Changing a minibinder against a Tenacibaculum DUF4265 domain-containing protein

The starting design was a 69-residue minibinder with two strands and two helices, set against a DUF4265 domain-containing protein from Tenacibaculum. Its strands ran alongside the target's, forming backbone hydrogen bonds, while its helices added packing and salt bridges. Every structure and binding outcome here is a model's in silico prediction, not a measurement.

Target: MKKILFEYEILDEFGVESIWTTSLGNDVYRIENIPFYAKEYAYKDLVKVKKINDSLYVDVLYEESGNSVIRILFNEEDLDLKQEVTSELERLGCGWEGSNIDRLISINVPKNIDYSEVEDFLIKGELLETFEYEEACISEKHQEDNNE

Starting design: VIEVITAHSSRDGGRSHGSYEFYFRSDDPDSIEDVIAFLLDLAERAAEQGNKFMYRLFLEILELLEENQ

Backbone model:
């Protein structure tokens, strides 16, 4: 696997996230972990890269996987609910990854599951003030799931 | 440039690592206080836009930096 640098913009500032990828040849790489900070890229997306000063940067999305990415930031007083929340997301068919910020997790929503069920759960958790969430990348398929 | 290193772990036993960098807006940062001021400015701008997620995330990043002092 190779680390690829993903530039992203926050409030007119720029950040960089390194993400593990698998080379597929012809400068095409597949994302192998769930992005935590970069937006508009999902788990297993194919990207083209460019080389800058001995580092590999993402250049452009080559093919979307159809997966979506959600970020969850737990409220400090509700961190003890993290296992229940991740277990329910897993029951709905999602995967997740943790970080060195204990209250921050990133969720993979696979293409083949109904996003409306996941979104209903997320809205409930936010209304109960258990966590805040962010839709970092919503695939075309999952956008269509909400057309009712 | 401000780098915050995150460590990712899969629930299935796989492990990956991610990091990100902010480009510091002022000239070269001279101190941790300059980094803190930058992140507080980002938090304020997020709050002004009604972006609760990013506001709170910037505050968590500030806490992480203070733990590393």
């Amino acid at each position: 696997m190779k680390k690829i640098l993903f530039e992203y913009e926050i409030l007119d500032e720029f950040g960089v996230e390194s993400i593990w990828t698998t080379s597929l040849g012809n400068d095409v790489y597949r994302i192998e972990n769930i992005p935590f900070y970069a937006k508009e890229y999902a788990y297993k997306d194919l990207v083209k890269v460019k080389k800058i000063n001995d580092s590999l940067y993402v250049d452009v999305l080559y093919e979307e996987s159809g997966n979506s990415v959600i970020r969850i930031l737990f409220n400090e007083e509700d961190l003890d609910l993290k296992q229940e929340v991740t277990s329910e997301l897993e029951r709905l068919g999602c995967g997740w990854e943790g970080s060195n910020i204990d209250r921050l997790i990133s969720i993979n929503v696979p293409k083949n599951i109904d996003y409306s069920e996941v979104e209903d759960f997320l809205i409930k958790g936010e209304l109960l003030e258990t966590f805040e969430y962010e839709e970092a990348c919503i695939s075309e398929k999952h956008q269509e799931d909400n057309n009712e | 440039v401000i780098e915050v290193i995150t460590a990712h772990s899969s629930r299935d036993g796989g492990r990956s690592h991610g990091s990100y960098e902010f480009y510091f807006r002022s000239d070269d940062p001279d101190s941790i206080e300059d980094v803190i001021a930058f992140l507080l400015d980002l938090a304020e701008r997020a709050a002004e836009q009604g972006n609760k997620f990013m506001y709170r995330l910037f505050l968590e990043i500030l806490e992480l930096l203070e733990e590393n002092q």

Each mutant was built on and compared with the baseline, the best design up to that point.

The first mutant was I5->L/M54->E/R56->K/L57->V. Binder M54 had touched target I10, and R56 had paired with target E132 near the like-charged R103. It outperformed the start in silico and became the baseline. E54 added salt bridges to target K39 and R71, while K56 kept the E132 bridge without approaching R103. Better charge matching may have helped, though no change was tested alone.

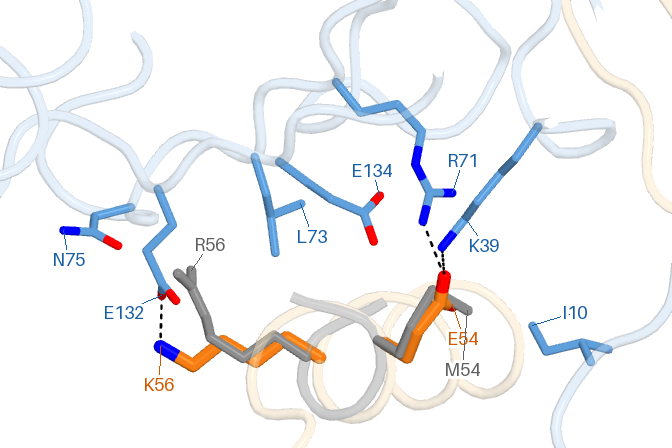
R56->K and M54->E near target K39, R71 and E132, with old side chains gray, new ones orange and target residues blue. The close-ups each come from a single predicted structure, whose polar contacts are dashed; the discussion ignores those that don't recur across predictions.

L5->G/S16->D/E54->Q altered that glutamate and two residues hydrogen-bonded to target N100 and E97. By the model it was about as likely to bind, so the baseline stayed. The binder shifted and lost both hydrogen bonds, but Q54 still touched target I10 and hydrogen-bonded to R71, suggesting that a neutral polar group could serve there.

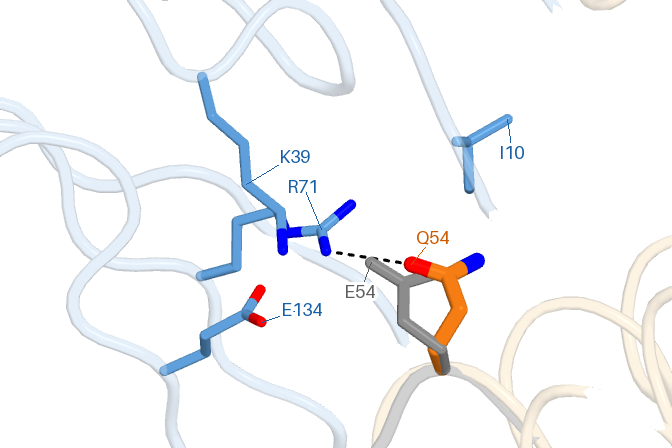
E54->Q beside target I10, K39, R71 and E134.

Next came A7->I/R25->H/F58->W. Binder A7 had grazed the target, R25 had paired with target E13, and F58 had rested against I10 and L11. The set was computed to be unfavorable. I7 reached target F36 and Y37, but H25 lost the salt bridge and W58 lost L11, which perhaps outweighed the gain.

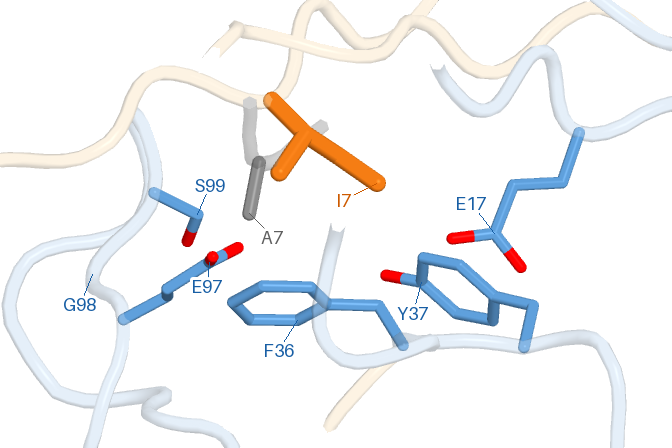
A7->I near target F36, Y37, G98 and S99.

L5->F/R25->F/F38->L/R45->M replaced, among others, both arginines paired with target E13. It underperformed in silico. In a shifted pose, F5 nestled among target F36, Y37, I101 and L104, but both salt bridges were gone. Extra hydrophobic contact apparently did not cover the losses.

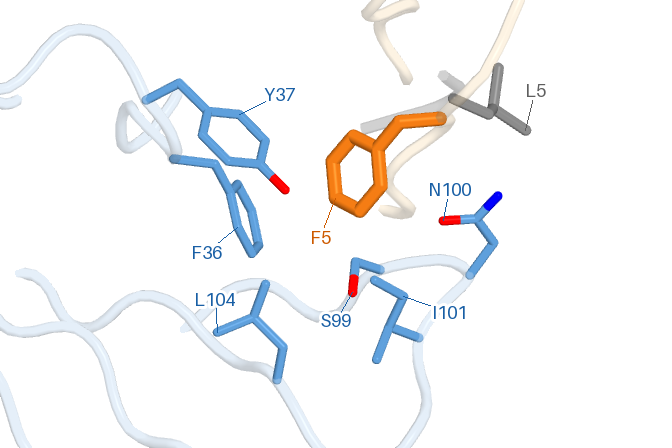
L5->F among target F36, Y37, I101 and L104.

In H8->Y/G14->D/Y20->N/V35->T, the main contact at stake was binder Y20, against target Y8 and Y37. Predicted binding was essentially unchanged, and the baseline was kept. As the binder moved, N20 hydrogen-bonded to the backbone of target I34 and the new tyrosine met G98 and S99, possibly an even trade.

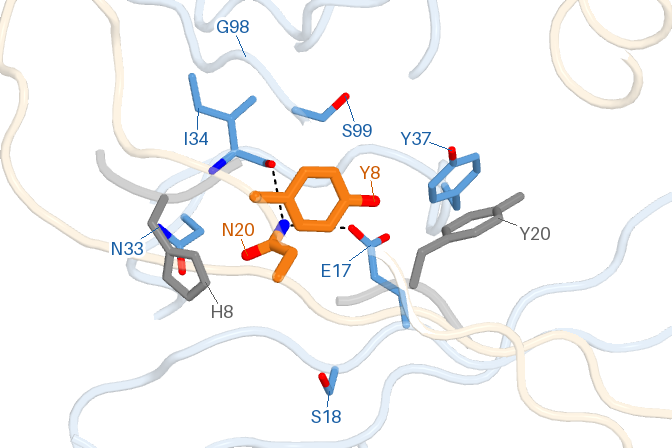
Y20->N and H8->Y near target I34, Y37, G98 and S99, with the old binder laid onto the new pose.

S9->R/G14->D/S16->D/R25->L changed loop residues, including S16, hydrogen-bonded to target E97, and R25, paired with E13. It drew level in silico and was not adopted. The pose shifted and L25 leaned on target V16, so the salt bridge from position 25 seemed replaceable.

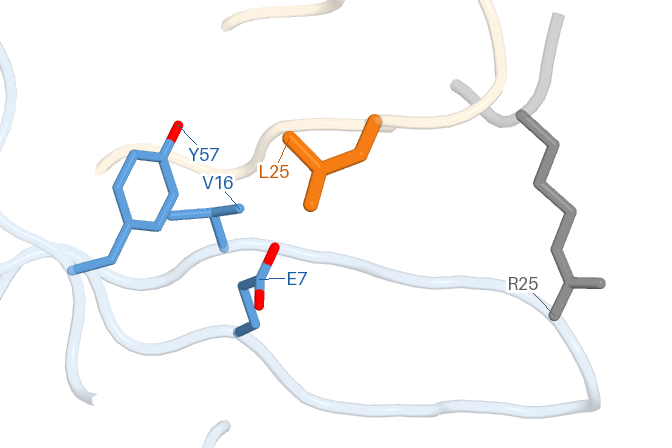
R25->L near target E7, V16 and Y57, with the old binder laid onto the new pose.

S19->T/F53->T/V57->S followed. Binder S19 had hydrogen-bonded to target S18, F53 had sat among R71, L73, Y133 and their neighbors, and V57 had touched L104. This mutant was less likely to bind, by the model. It could not be placed reliably, leaving its contacts unknown, but small polar side chains would probably fill that patch poorly.

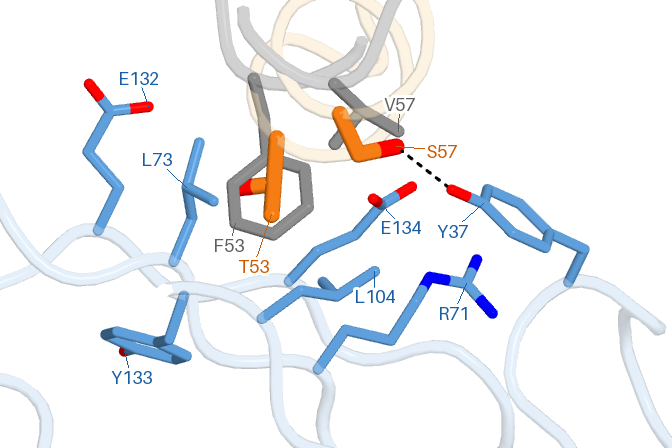
F53->T and V57->S with target R71, L73, L104 and Y133.

S10->P/Y20->R/F22->V/R25->V revisited binder Y20, on target Y8 and Y37, along with F22, which had only brushed I10 and F14. It far outperformed the baseline in silico and replaced it. In a new pose, R20 formed salt bridges with target E17 and E97 and hydrogen bonds with S18, N33 and I34. V22 took over the packing against target Y8 and Y37, and V25 made a backbone hydrogen bond with F14. Arginine, long and rich in hydrogen-bond donors, plausibly suited this acidic site, though the changes shared the credit.

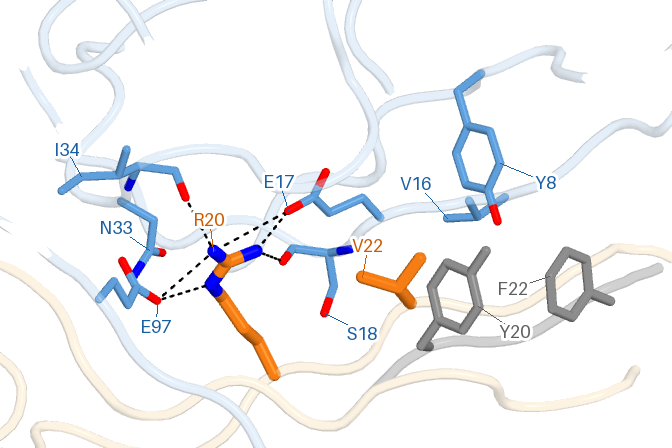
Y20->R and F22->V near target Y8, E17, N33 and E97, with the old binder laid onto the new pose.

Before E21->D/A46->P/K56->D/E63->M, binder E21 had paired with target K3, A46 had touched L11, and K56 had paired with E132. The combination was computed to be strongly unfavorable. D21 kept its contacts, but P46 lost target L11 and D56 faced the like-charged E132. Repulsion and a proline within a helix were the likely costs.

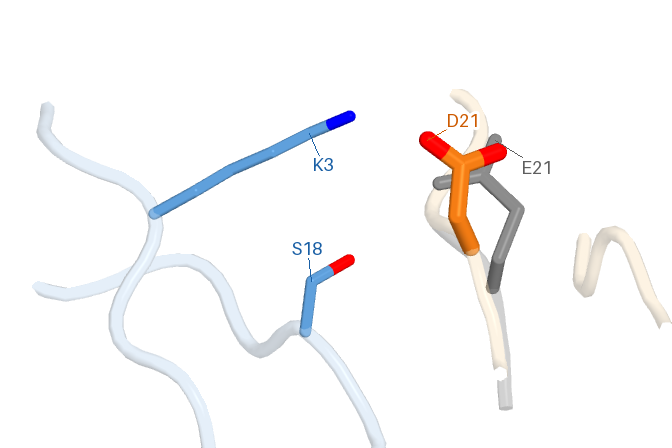
E21->D beside target K3 and S18.

G18->N/S19->A/L64->Q involved backbone hydrogen bonds to target W20 and K3, and packing against I101. By the model this mutant was more likely to bind, and it became the baseline. N18 and A19 only skimmed the target, while Q64 stayed on target I101. The contacts did not explain the gain.

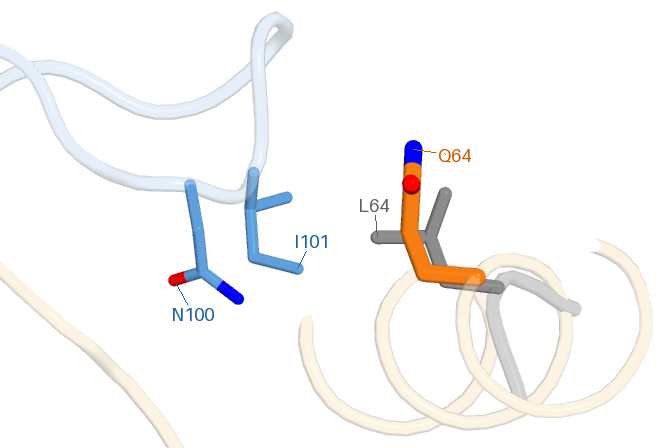
L64->Q beside target N100 and I101.

Then came Y23->F/R45->E/E60->D/E63->Y. Binder Y23 had hydrogen-bonded to target Y8 and V16, R45 had held L11 and E13, and E60 had paired with R103. The mutant underperformed badly in silico. D60 kept its salt bridge, but F23 repacked and E45 nearly left the interface. Reversing the charge beside target E13 probably contributed.

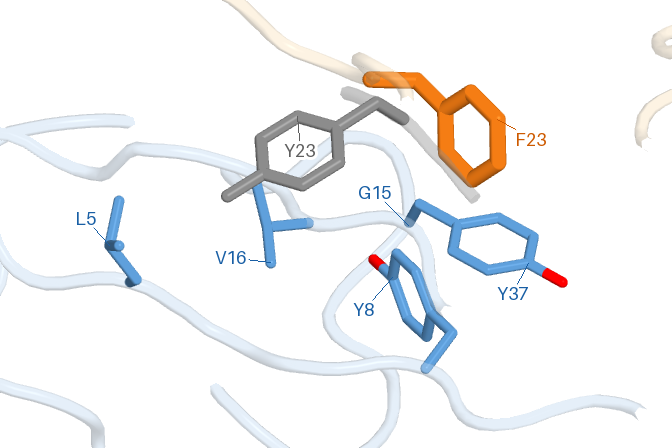
Y23->F near target Y8, G15, V16 and Y37.

In T6->P/S9->R/E60->D, binder T6 had made backbone hydrogen bonds with target N100, S9 had grazed E97, and E60 had bridged to R103. Binding became far less likely, by the model, and no dependable pose emerged. Proline lacks a backbone NH and fits strands poorly, making P6 the leading suspect.

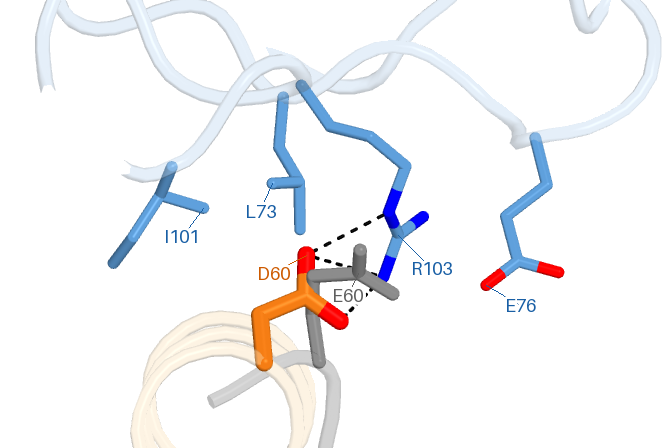
E60->D with target L73, E76, I101 and R103.

H8->Y/H17->E/I61->M/E63->T came next. Binder H8 had lain along target G98 and S99, I61 had touched I101, and E63 had sat near the like-charged E76. These changes were computed to be favorable and joined the baseline. Binder Y8 preserved the histidine's contacts, M61 additionally reached target Y37, and T63 made no lasting contact. Added packing and reduced repulsion may both have helped.

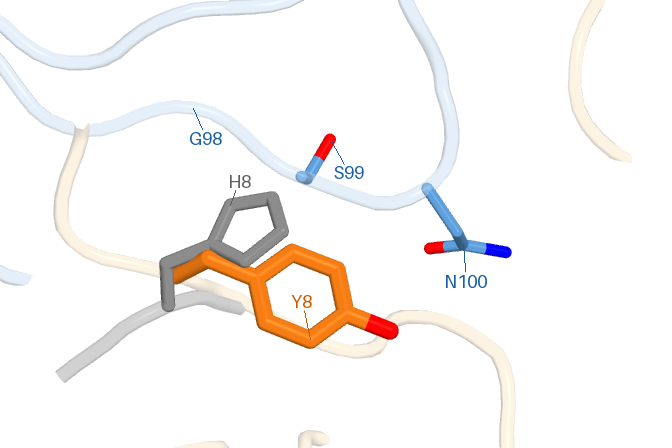
H8->Y beside target G98, S99 and N100.

R20->E/F38->V/K56->R/E67->A changed the arginine between target E17 and E97 and the lysine paired with E132. It underperformed by a wide margin in silico. E20 now faced both E17 and E97 with a like charge, and R56 again approached target R103, so repulsion was the likely explanation.

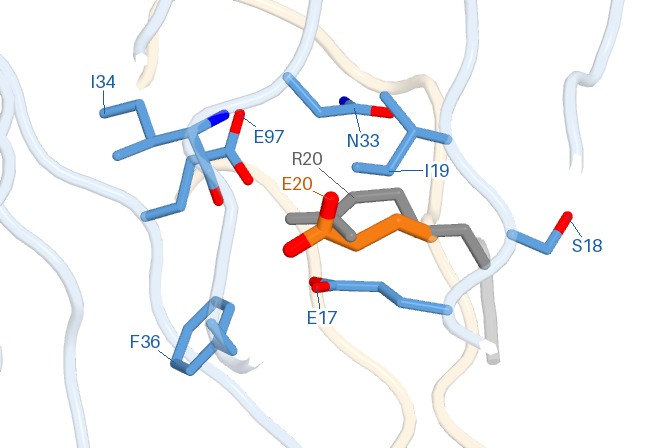
R20->E among target E17, N33, F36 and E97.

R20->Q/D27->P/D41->S/E60->D altered the same arginine, the partner of target R103, and two aspartates without steady target contacts. The mutant was less likely to bind, by the model. Q20 hydrogen-bonded to target I34 and E97 but formed no salt bridges, suggesting that polarity alone could not replace arginine in this pose.

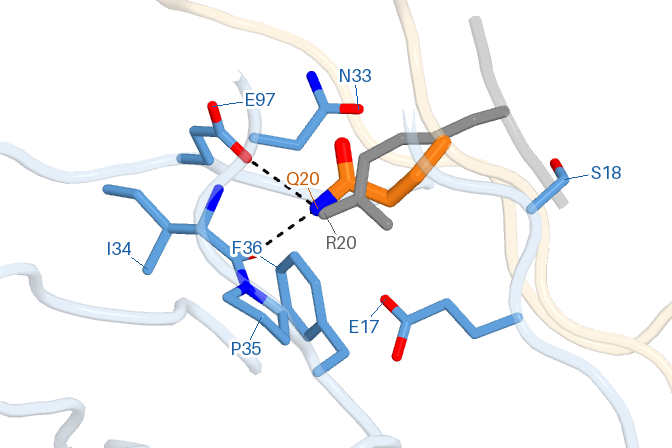
R20->Q among target E17, N33, I34 and E97.

R20->N/F24->A/A46->H/F58->Y replaced that arginine together with F24, which had covered target Y8, I10 and E13, and two residues touching L11. The result was computed to be highly unfavorable. N20 hydrogen-bonded to target E17 and I34, while A24 lost contact. Losing salt bridges and aromatic packing together probably compounded the damage.

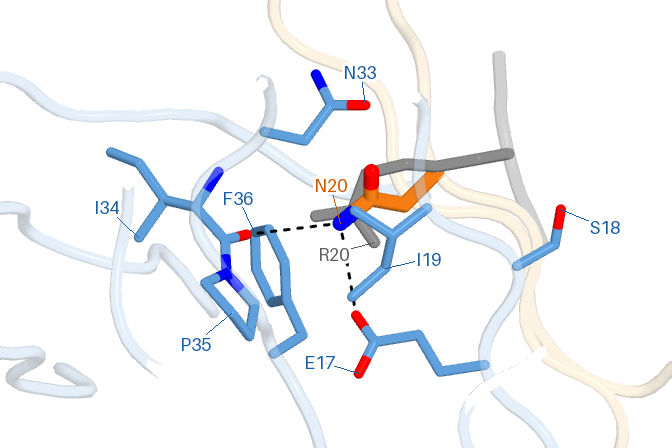
R20->N near target E17, N33 and I34.

In E21->N/V22->N/F53->E/E54->K, the binder's glutamates had paired with target K3 and R71, V22 had touched Y8 and Y37, and F53 had filled the patch around L73. By the model, binding was much less likely, with no trustworthy placement. Plausibly, E53 was unwelcome beside target E132 and E134, as was K54 beside R71.

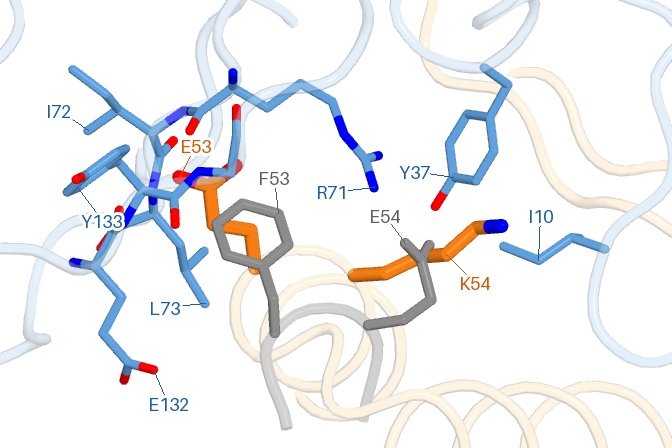
F53->E and E54->K near target R71, L73, E132 and E134, with the mutant laid onto the earlier pose.

L5->G/F24->L/V25->P/F38->V changed binder L5, by now packed among target F36, I101 and L104, and residues touching target Y8, E13 and F14. It greatly underperformed in silico. G5, L24 and V38 made little or no contact, and P25 lost the backbone hydrogen bond to target F14. Glycine at position 5 had been tolerated in an earlier mutant, so any cost there probably depended on the newer pose.

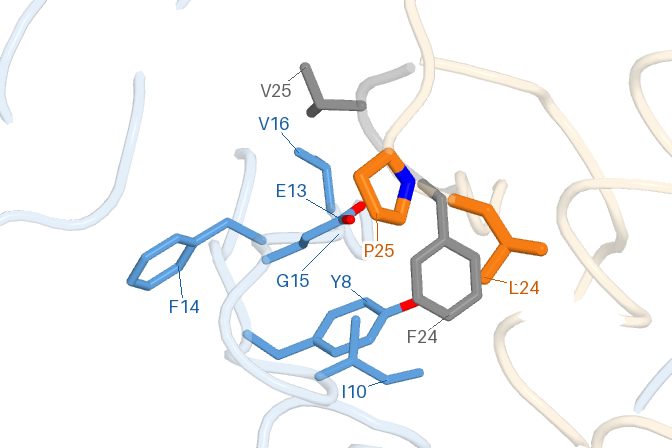
V25->P and F24->L near target Y8, I10, E13 and F14.

The best design overall was the baseline completed by H8->Y/H17->E/I61->M/E63->T. It also carried I5->L/M54->E/R56->K/L57->V, S10->P/Y20->R/F22->V/R25->V and G18->N/S19->A/L64->Q. By the model it was far more likely to bind than the start, and its interface was predicted with confidence.

Final design: VIEVLTAYSPRDGGRSENAREVYFVSDDPDSIEDVIAFLLDLAERAAEQGNKFEYKVFLEMLTQLEENQ

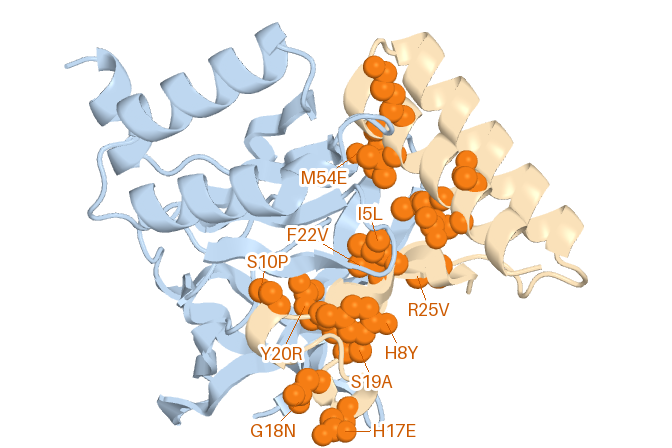
The final complex, with the target pale blue, the binder pale orange and side chains that differ from the start as orange spheres.

Because changes always came in groups, the preferences at single positions remained inferences. The predictions favored backbone pairing along both binder strands, from positions 6 and 8 to target N100 and G98, and from 21, 23 and 25 to target S18, V16 and F14. They favored matched charges, especially binder R20 between target E17 and E97, along with R45 at target E13, K56 at E132 and E60 at R103. Binder position 54 appeared to accept glutamate or glutamine beside target R71.

For packing, the predictions favored aromatic rings at binder 53, by target L73 and Y133, and at 24, by target Y8 and I10, supported by nonpolar side chains at 5, 22, 57 and 61. They disfavored mutants that reversed the matched charges, removed R20, shrank those aromatic anchors or made them polar, or put proline where the backbone had to pair with the target or hold a helix.